Student: The target is a bacterial muconolactone isomerase domain-containing protein.

Target sequence: MLFLVISSPNPQKPSEVKDQRRKYWPWAQDKLDKGLASSFYARTGRGAVAIFDVDSNEILHSLLNEWSEIVPAKFDIYPLLDSEAIKSFLGS

Starting minibinder sequence: GLPLPSGDRISDEGARRILRTAARQARRYIRELRRKRRANGGRLSAEEERLLRELREMRAMYRAWLNS

Computed backbone of the complex, before any changes:
Amino acid sequence: MLFLVISSPNPQKPSEVKDQRRKYWPWAQDKLDKGLASSFYARTGRGAVAIFDVDSNEILHSLLNEWSEIVPAKFDIYPLLDSEAIKSFLGS
Amino acid sequence: GLPLPSGDRISDEGARRILRTAARQARRYIRELRRKRRANGGRLSAEEERLLRELREMRAMYRAWLNS
């Protein structure tokens, strides 16, 4: 299951942001290495956009809880189309 | 190819582009299913009807974000 997640971090002190970035990138890389995420992008300004590839909504919520512990934020979640599965189903 | 976390930047415009692309893809598949239904005497399989409903719901969700 593919999900686009847009993170909008809460306003914070520069020192807090620096500490969060130090913890965030190793966490994000671990999710890429495990195949739980397919991409992470930095947003202009602050925040991130990630694409998660997970087997359930429960796994997604667990990942967002982990993320929120590092970077408190509002998350917008959008399921994405699995274009390869749809093309195969439609006989493309 | 996966992008590295430190390698790429995306703006709010970039996020909007991803969702616009997803909305266009959903619209394309919706049109294809409707064309198939016309060719099959007005019928789709139960699986095709589920896919059509899901595509319409997903597209509506993308467009709601794009318009917010």
């Amino acid at each position: 299951m593919l999900f686009l997640v847009i993170s909008s971090p809460n306003p914070q002190k520069p020192s807090e942001v620096k500490d969060q970035r130090r913890k965030y990138w190793p966490w994000a890389q671990d999710k890429l290495d495990k195949g739980l995420a397919s991409s992470f992008y930095a947003r202009t300004g602050r925040g991130a956009v990630a694409i998660f590839d997970v087997d359930s909504n429960e796994i997604l919520h667990s990942l967002l809880n982990e993320w929120s512990e590092i970077v408190p934020a509002k998350f917008d979640i959008y399921p994405l189309l699995d274009s390869e599965a749809i093309k195969s189903f439609l006989g493309s | 190819g996966l992008p590295l976390p430190s390698g790429d930047r995306i703006s709010d415009e970039g996020a909007r582009r991803i969702l616009r692309t997803a909305a266009r893809q959903a619209r394309r598949y919706i049109r294809e299913l409707r064309r198939k239904r016309r060719a099959n005497g007005g019928r789709l399989s139960a699986e095709e009807e589920r896919l059509l409903r899901e595509l319409r719901e997903m597209r509506a969700m993308y467009r709601a974000w794009l318009n917010s």

Tutor: All structures and outcomes here are computed predictions, untested by experiment.

Student: The starting design is our template, and its I18 rests against target L4. Would the mutant with I to R at position 18 be preferred for engaging the target?

Tutor: No, the template is predicted to bind better. The mutant has no reliable pose, but a charged side chain probably makes a poor partner for a nonpolar leucine.

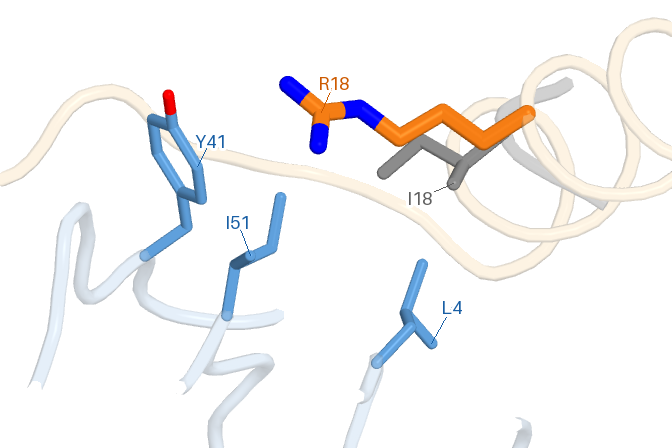
I to R at position 18 near target L4, Y41 and I51, with the old side chain gray, the new one orange and target residues blue. In every panel, a dashed line is a polar contact in that particular model; the text follows the consensus of the predictions, so the two can differ.

Student: Binder M58, in helix 2, lies on target P79, L80 and L81. Is M to F at position 58 an improvement or a regression?

Tutor: Neither; it is predicted to perform on par, so the template stays. The ring's placement is uncertain, leaving no contacts to explain this.

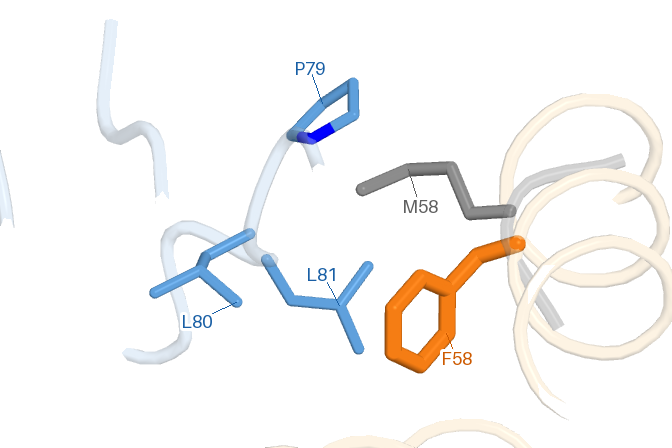
M to F at position 58, overlaid on the template's pose, with target P79, L80 and L81.

Student: Binder I10 touches target Y41, R43 and V49 and forms backbone hydrogen bonds with A42 and T44. Binder A22 and A26 graze target L81. Could I to W at position 10, A to V at position 22 and A to Q at position 26 give a tighter hold?

Tutor: No, a looser hold is predicted, with no dependable pose. All three side chains grow, so crowding is plausible, but none can be singled out.

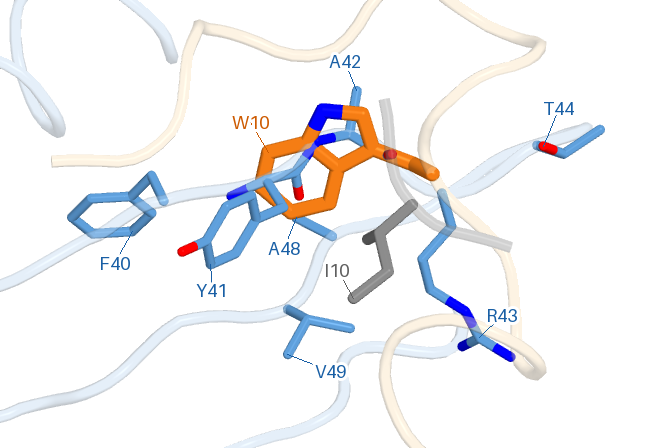
I to W at position 10, overlaid on the template's pose, near target Y41, R43 and V49.

Student: Binder Y29, in helix 1, sits against target L81, I86, K87 and L90. What happens to affinity with Y to F at position 29?

Tutor: Predicted affinity rises sharply, and this mutant becomes the template. F29 keeps those partners and adds target S83. Only a hydroxyl is removed, which suggests that this largely nonpolar patch suits a ring with no polar group to bury.

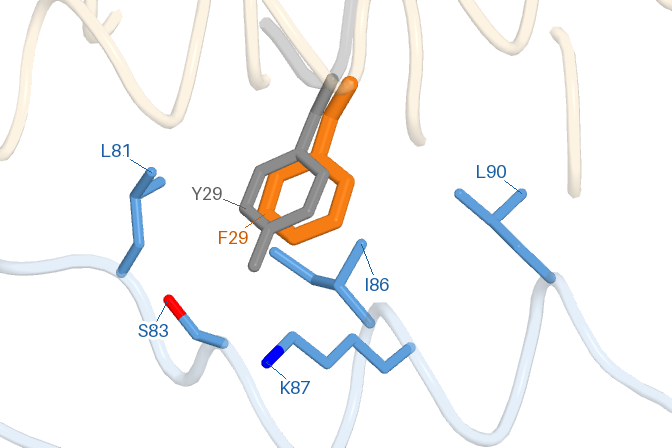
Y to F at position 29, with target L81, S83, I86, K87 and L90.

Student: Binder F29 covers that patch, while I10 meets target Y41 and V49, and I18 meets target L4. What affinity change is expected from I to L at position 10, I to F at position 18 and F to S at position 29?

Tutor: A large predicted decrease, without a trustworthy pose. Small, polar serine probably cannot replace the ring's packing, though the other edits may contribute.

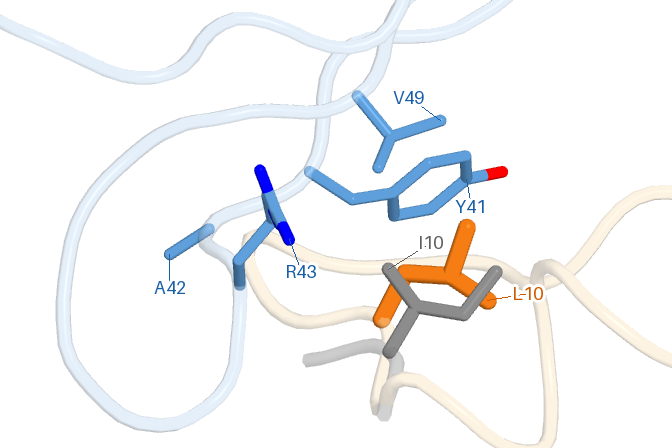
I to L at position 10, with target Y41, A42, R43 and V49.

Student: Binder S11, in a loop, only brushes target T44. Is S to R at position 11 likely to hurt the interaction?

Tutor: No, it is predicted to help, and it joins the template. R11 has no stable target partner, so the benefit may be indirect. The pose shifts: the backbones of binder G14 and A15 gain hydrogen bonds to target Y41, while binder D8 and I10 lose theirs to target A42.

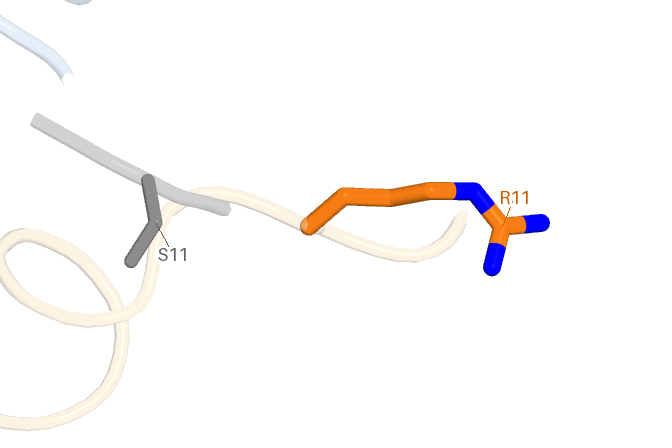
S to R at position 11, with the old binder overlaid on the new pose and no target residue near enough to draw.

Student: Binder W65 lies on target Y78 and P79, and R11 has no steady partner. Would R to S at position 11 with W to Y at position 65 be preferred?

Tutor: No; neither design is predicted to bind better, so the template stays. In a shifted pose, S11 brushes target T44, and Y65 meets target I6 and Y78. The smaller ring may be an adequate substitute, or the edits may offset each other.

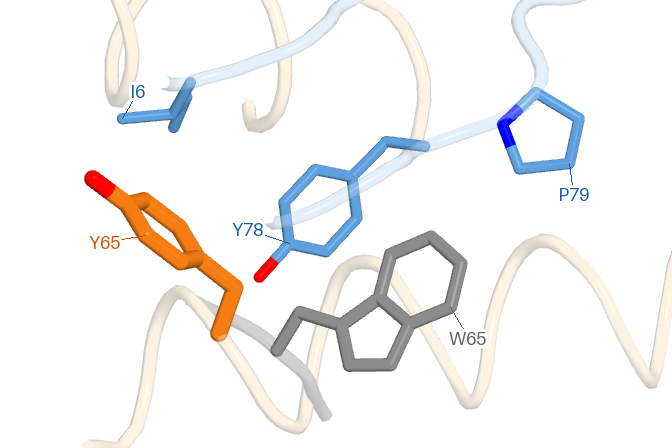
W to Y at position 65, with target I6, Y78 and P79.

Student: Binder L19 nestles against L4 and Y78 on the target's strands. Is L to W at position 19 an improvement or a regression?

Tutor: A large predicted regression. No reliable pose emerges, but tryptophan's rigid double ring may be too bulky for the space against the strands.

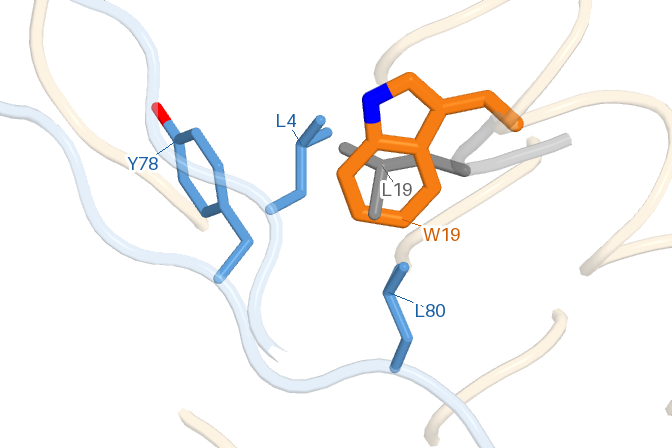
L to W at position 19, with target L4, Y78 and L80.

Student: Binder A15 touches target I6, and its backbone bonds to target Y41. Binder R11 and W65 sit as before. Could R to S at position 11, A to I at position 15 and W to Y at position 65 tighten the hold?

Tutor: Yes, a tighter hold is predicted, and all three edits carry forward. I15 reaches target V49, Y65 meets target I6 and Y78, and the pose shifts, restoring binder D8's backbone bond to target A42. The other two edits together are neutral, so the gain points to I15, whose larger nonpolar side chain probably fills space over the strands.

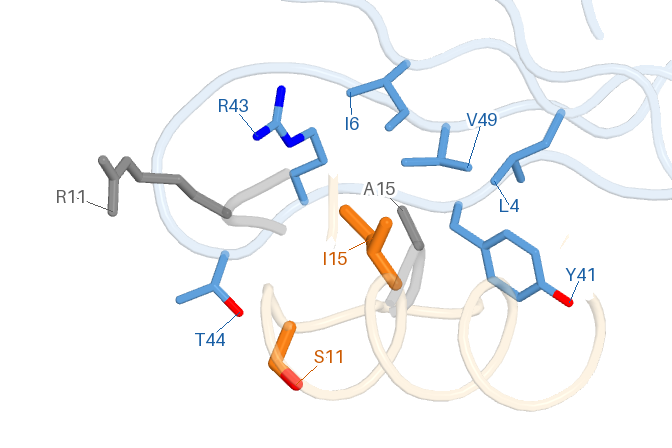
A to I at position 15 and R to S at position 11, near target I6, Y41, T44 and V49.

Student: With binder Y65 now on target I6 and Y78, what happens to affinity with Y to L at position 65?

Tutor: Predicted affinity falls. L65 retains only target Y78, and binder L19 loses target L4 and Y78. An aromatic ring seems to span this surface better than leucine.

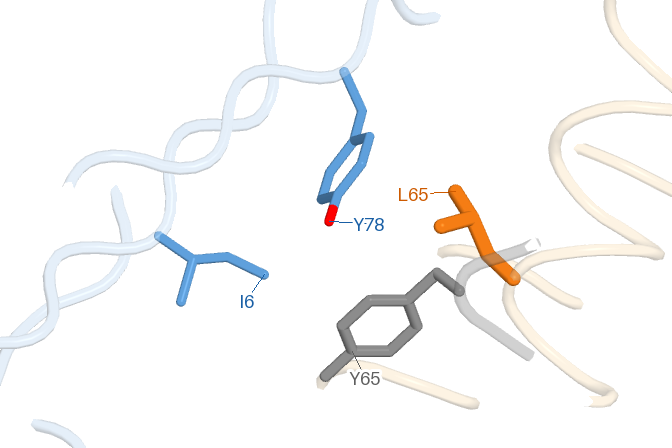
Y to L at position 65, with target I6 and Y78.

Student: Binder Q25 skims target L81 and S83, and binder L55 leans on that same L81. What change is expected from Q to H at position 25 with L to E at position 55?

Tutor: A large decrease in predicted affinity. H25 grazes target L81 and I86, and E55 still meets L81, but the pose moves and binder F29 and L33 lose contacts with the target helix. A carboxylate against leucine is a plausible cause, although the histidine may also matter.

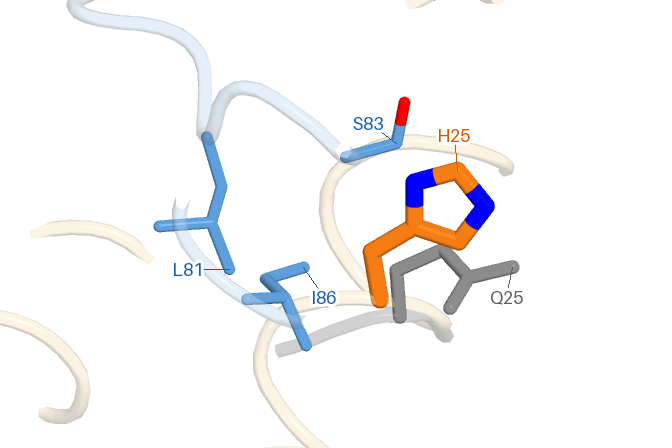
Q to H at position 25, with target L81, S83 and I86.

Student: Binder E48 touches target F89, and M58 covers target P79, L80 and L81. Are E to P at position 48 and M to F at position 58 likely to hurt?

Tutor: No, the predicted interaction stays about the same, and the template is unchanged. P48 still meets target F89, while F58 keeps target P79 and L81. Both positions appear tolerant.

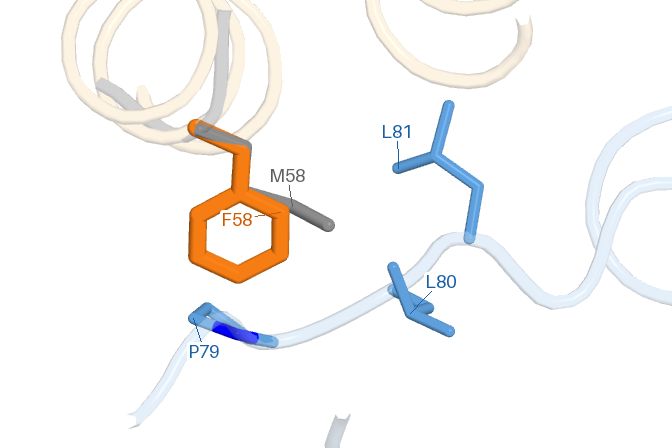
M to F at position 58, with target P79, L80 and L81.

Student: Would M to D at position 58, over that same target loop, be preferred to the template?

Tutor: No; neither is predicted to bind better, so methionine stays. D58 makes only glancing contact with target P79 and L81. Despite its many contacts, the methionine apparently contributes little.

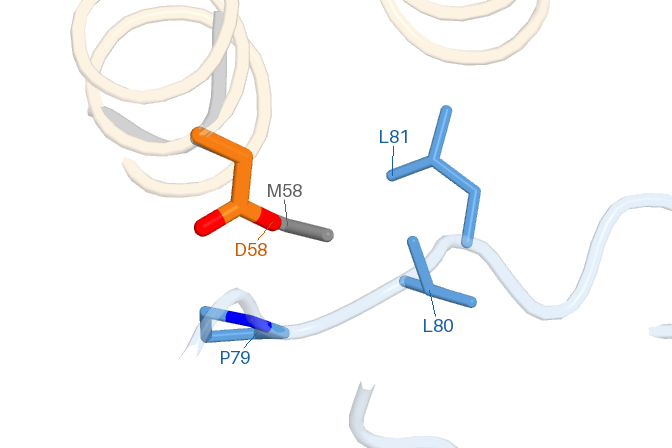
M to D at position 58, with target P79, L80 and L81.

Student: Binder S6 hydrogen-bonds to target F40's backbone, D12 forms a salt bridge with target R43, and E32 touches target L90. Are S to Q at position 6, D to V at position 12 and E to I at position 32 an improvement or a regression?

Tutor: Neither; predicted binding is on par, and the template stands. Q6 grazes target W25, V12 has no steady partner, and I32 skims target L90. The lost polar bonds may be worth little because water competes for them.

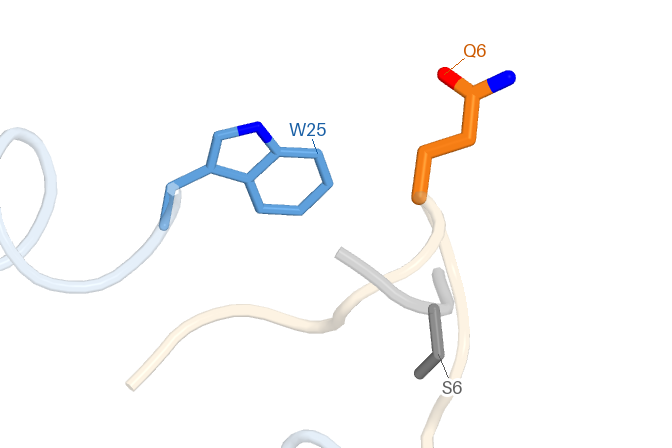
S to Q at position 6 near target W25, with the old binder overlaid on the new pose.

Student: The binder's own L4 rests on target Y41 and A42, and its L19 on target L4 and Y78. Could L to I at position 4 with L to R at position 19 tighten the hold?

Tutor: No, the modelled hold is far looser. I4 just reaches target W25 and F40, while R19 meets target I6 and Y78 and forms a salt bridge with D76. The pose shifts, and binder F29 loses target S83 and I86. The new charge pair probably cannot repay the disturbed packing, though either edit could be responsible.

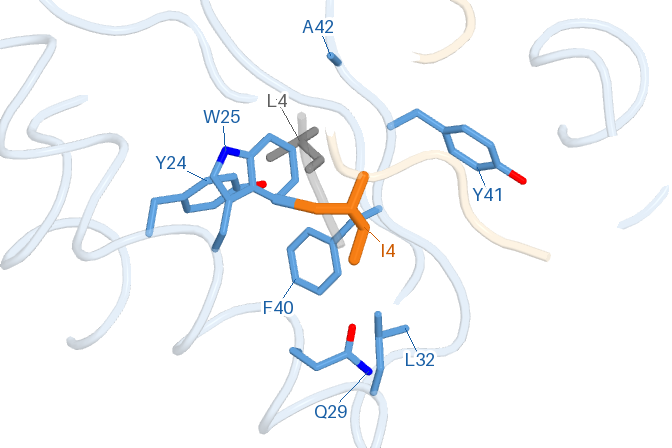
L to I at position 4, near target W25, F40, Y41 and A42.

Student: Binder P3 brushes target W25, D8 touches target Y41 and pairs with A42's backbone, and L33 sits on target L90. What happens to affinity with P to V at position 3, D to E at position 8 and L to E at position 33?

Tutor: Predicted affinity falls. E8 preserves the old contacts, but V3 and E33 have no stable partners, and binder F29 loses target I86 and K87. Charge at position 33 may unsettle this nonpolar patch, but that edit is not isolated.

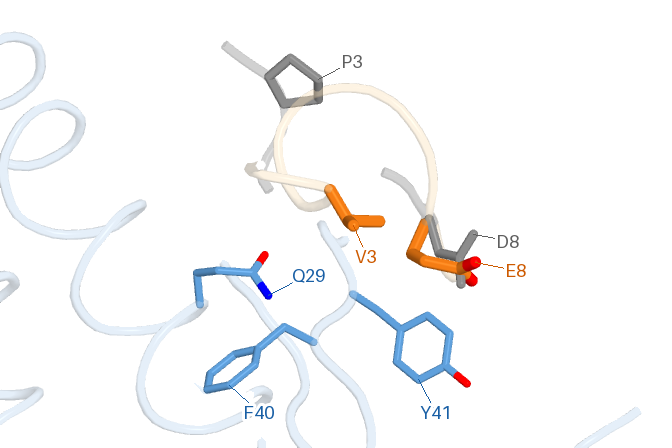
D to E at position 8 and P to V at position 3, with target Q29, F40 and Y41.

Student: Binder S11 grazes target T44, while Y62 lies on target Y78 and P79 and hydrogen-bonds to the latter's backbone. What change is expected from S to G at position 11 with Y to F at position 62?

Tutor: A decrease in predicted affinity. G11 still grazes target T44, and F62 spreads over target Y78 through L81 but cannot make the hydrogen bond. Unlike the hydroxyl at position 29, this one has a partner, so removing it may be costly. Glycine could also loosen the binder's loop.

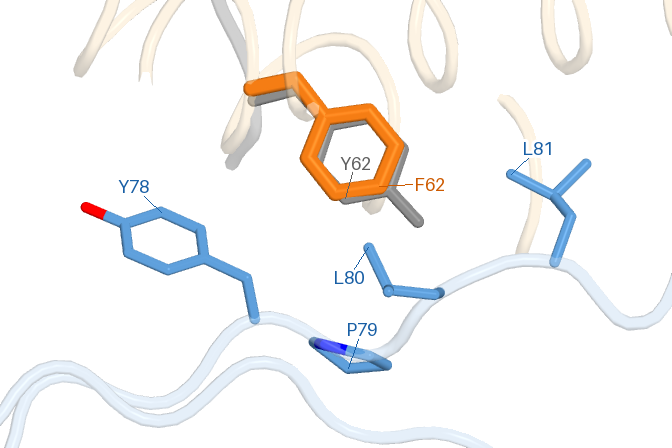
Y to F at position 62, with target Y78, P79, L80 and L81.

Student: Binder L19 contacts target L4 and Y78, and E48 contacts target F89. Are L to M at position 19 and E to S at position 48 likely to hurt?

Tutor: No, they are predicted to help, and both enter the template. M19 keeps target Y78 and S48 keeps target F89, while binder L2 gains target L80 and I18 regains target L4. Flexible methionine may let its neighbours settle, but the credit belongs to the pair.

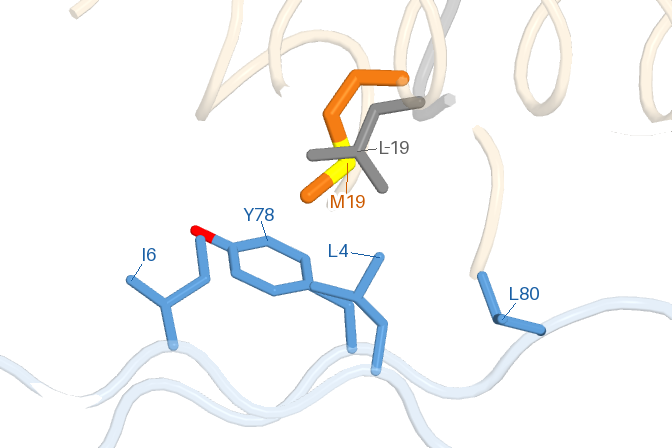
L to M at position 19, with target L4, I6, Y78 and L80.

Student: Which design ranks best overall?

Tutor: That mutant, which is predicted to bind far better than the start and has a confidently modelled interface. It carries A to I at position 15, L to M at position 19, Y to F at position 29, E to S at position 48 and W to Y at position 65.

Its sequence: GLPLPSGDRISDEGIRRIMRTAARQARRFIRELRRKRRANGGRLSAESERLLRELREMRAMYRAYLNS

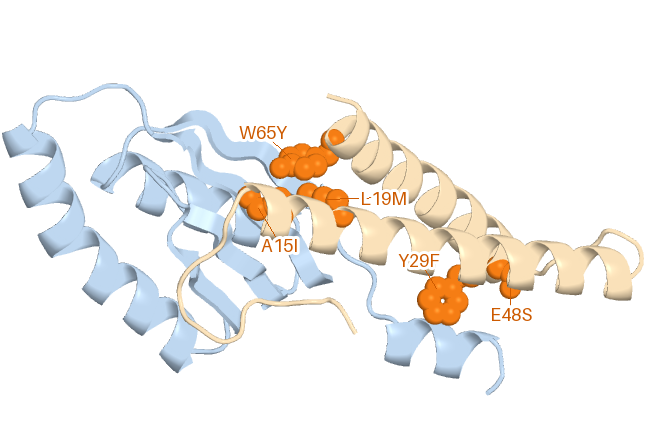
The whole final complex, with the target pale blue, the binder pale orange and side chains that differ from the start as orange spheres.

Student: What does this target want from a binder?

Tutor: The predictions favor well-fitted nonpolar packing on two surfaces. On the target's helix and adjoining loop, they favor phenylalanine at binder position 29, against target L81, I86 and L90. Binder L33 and L55 look worth keeping, although that evidence comes from combined edits.

Over the target's strands, they favor isoleucine at binder positions 15 and 18, methionine or leucine at 19, and an aromatic ring at 65. Less certainly, they support keeping binder I10, which pairs with the target's backbone, and Y62, with its hydrogen bond to target P79.

Binder positions 48 and 58 tolerate varied side chains, and the salt bridge to target R43 appears dispensable. The predictions argue against arginine at binder position 18 and tryptophan at 19, and more tentatively against charge at 19, 33 or 55 and a small polar residue at 29.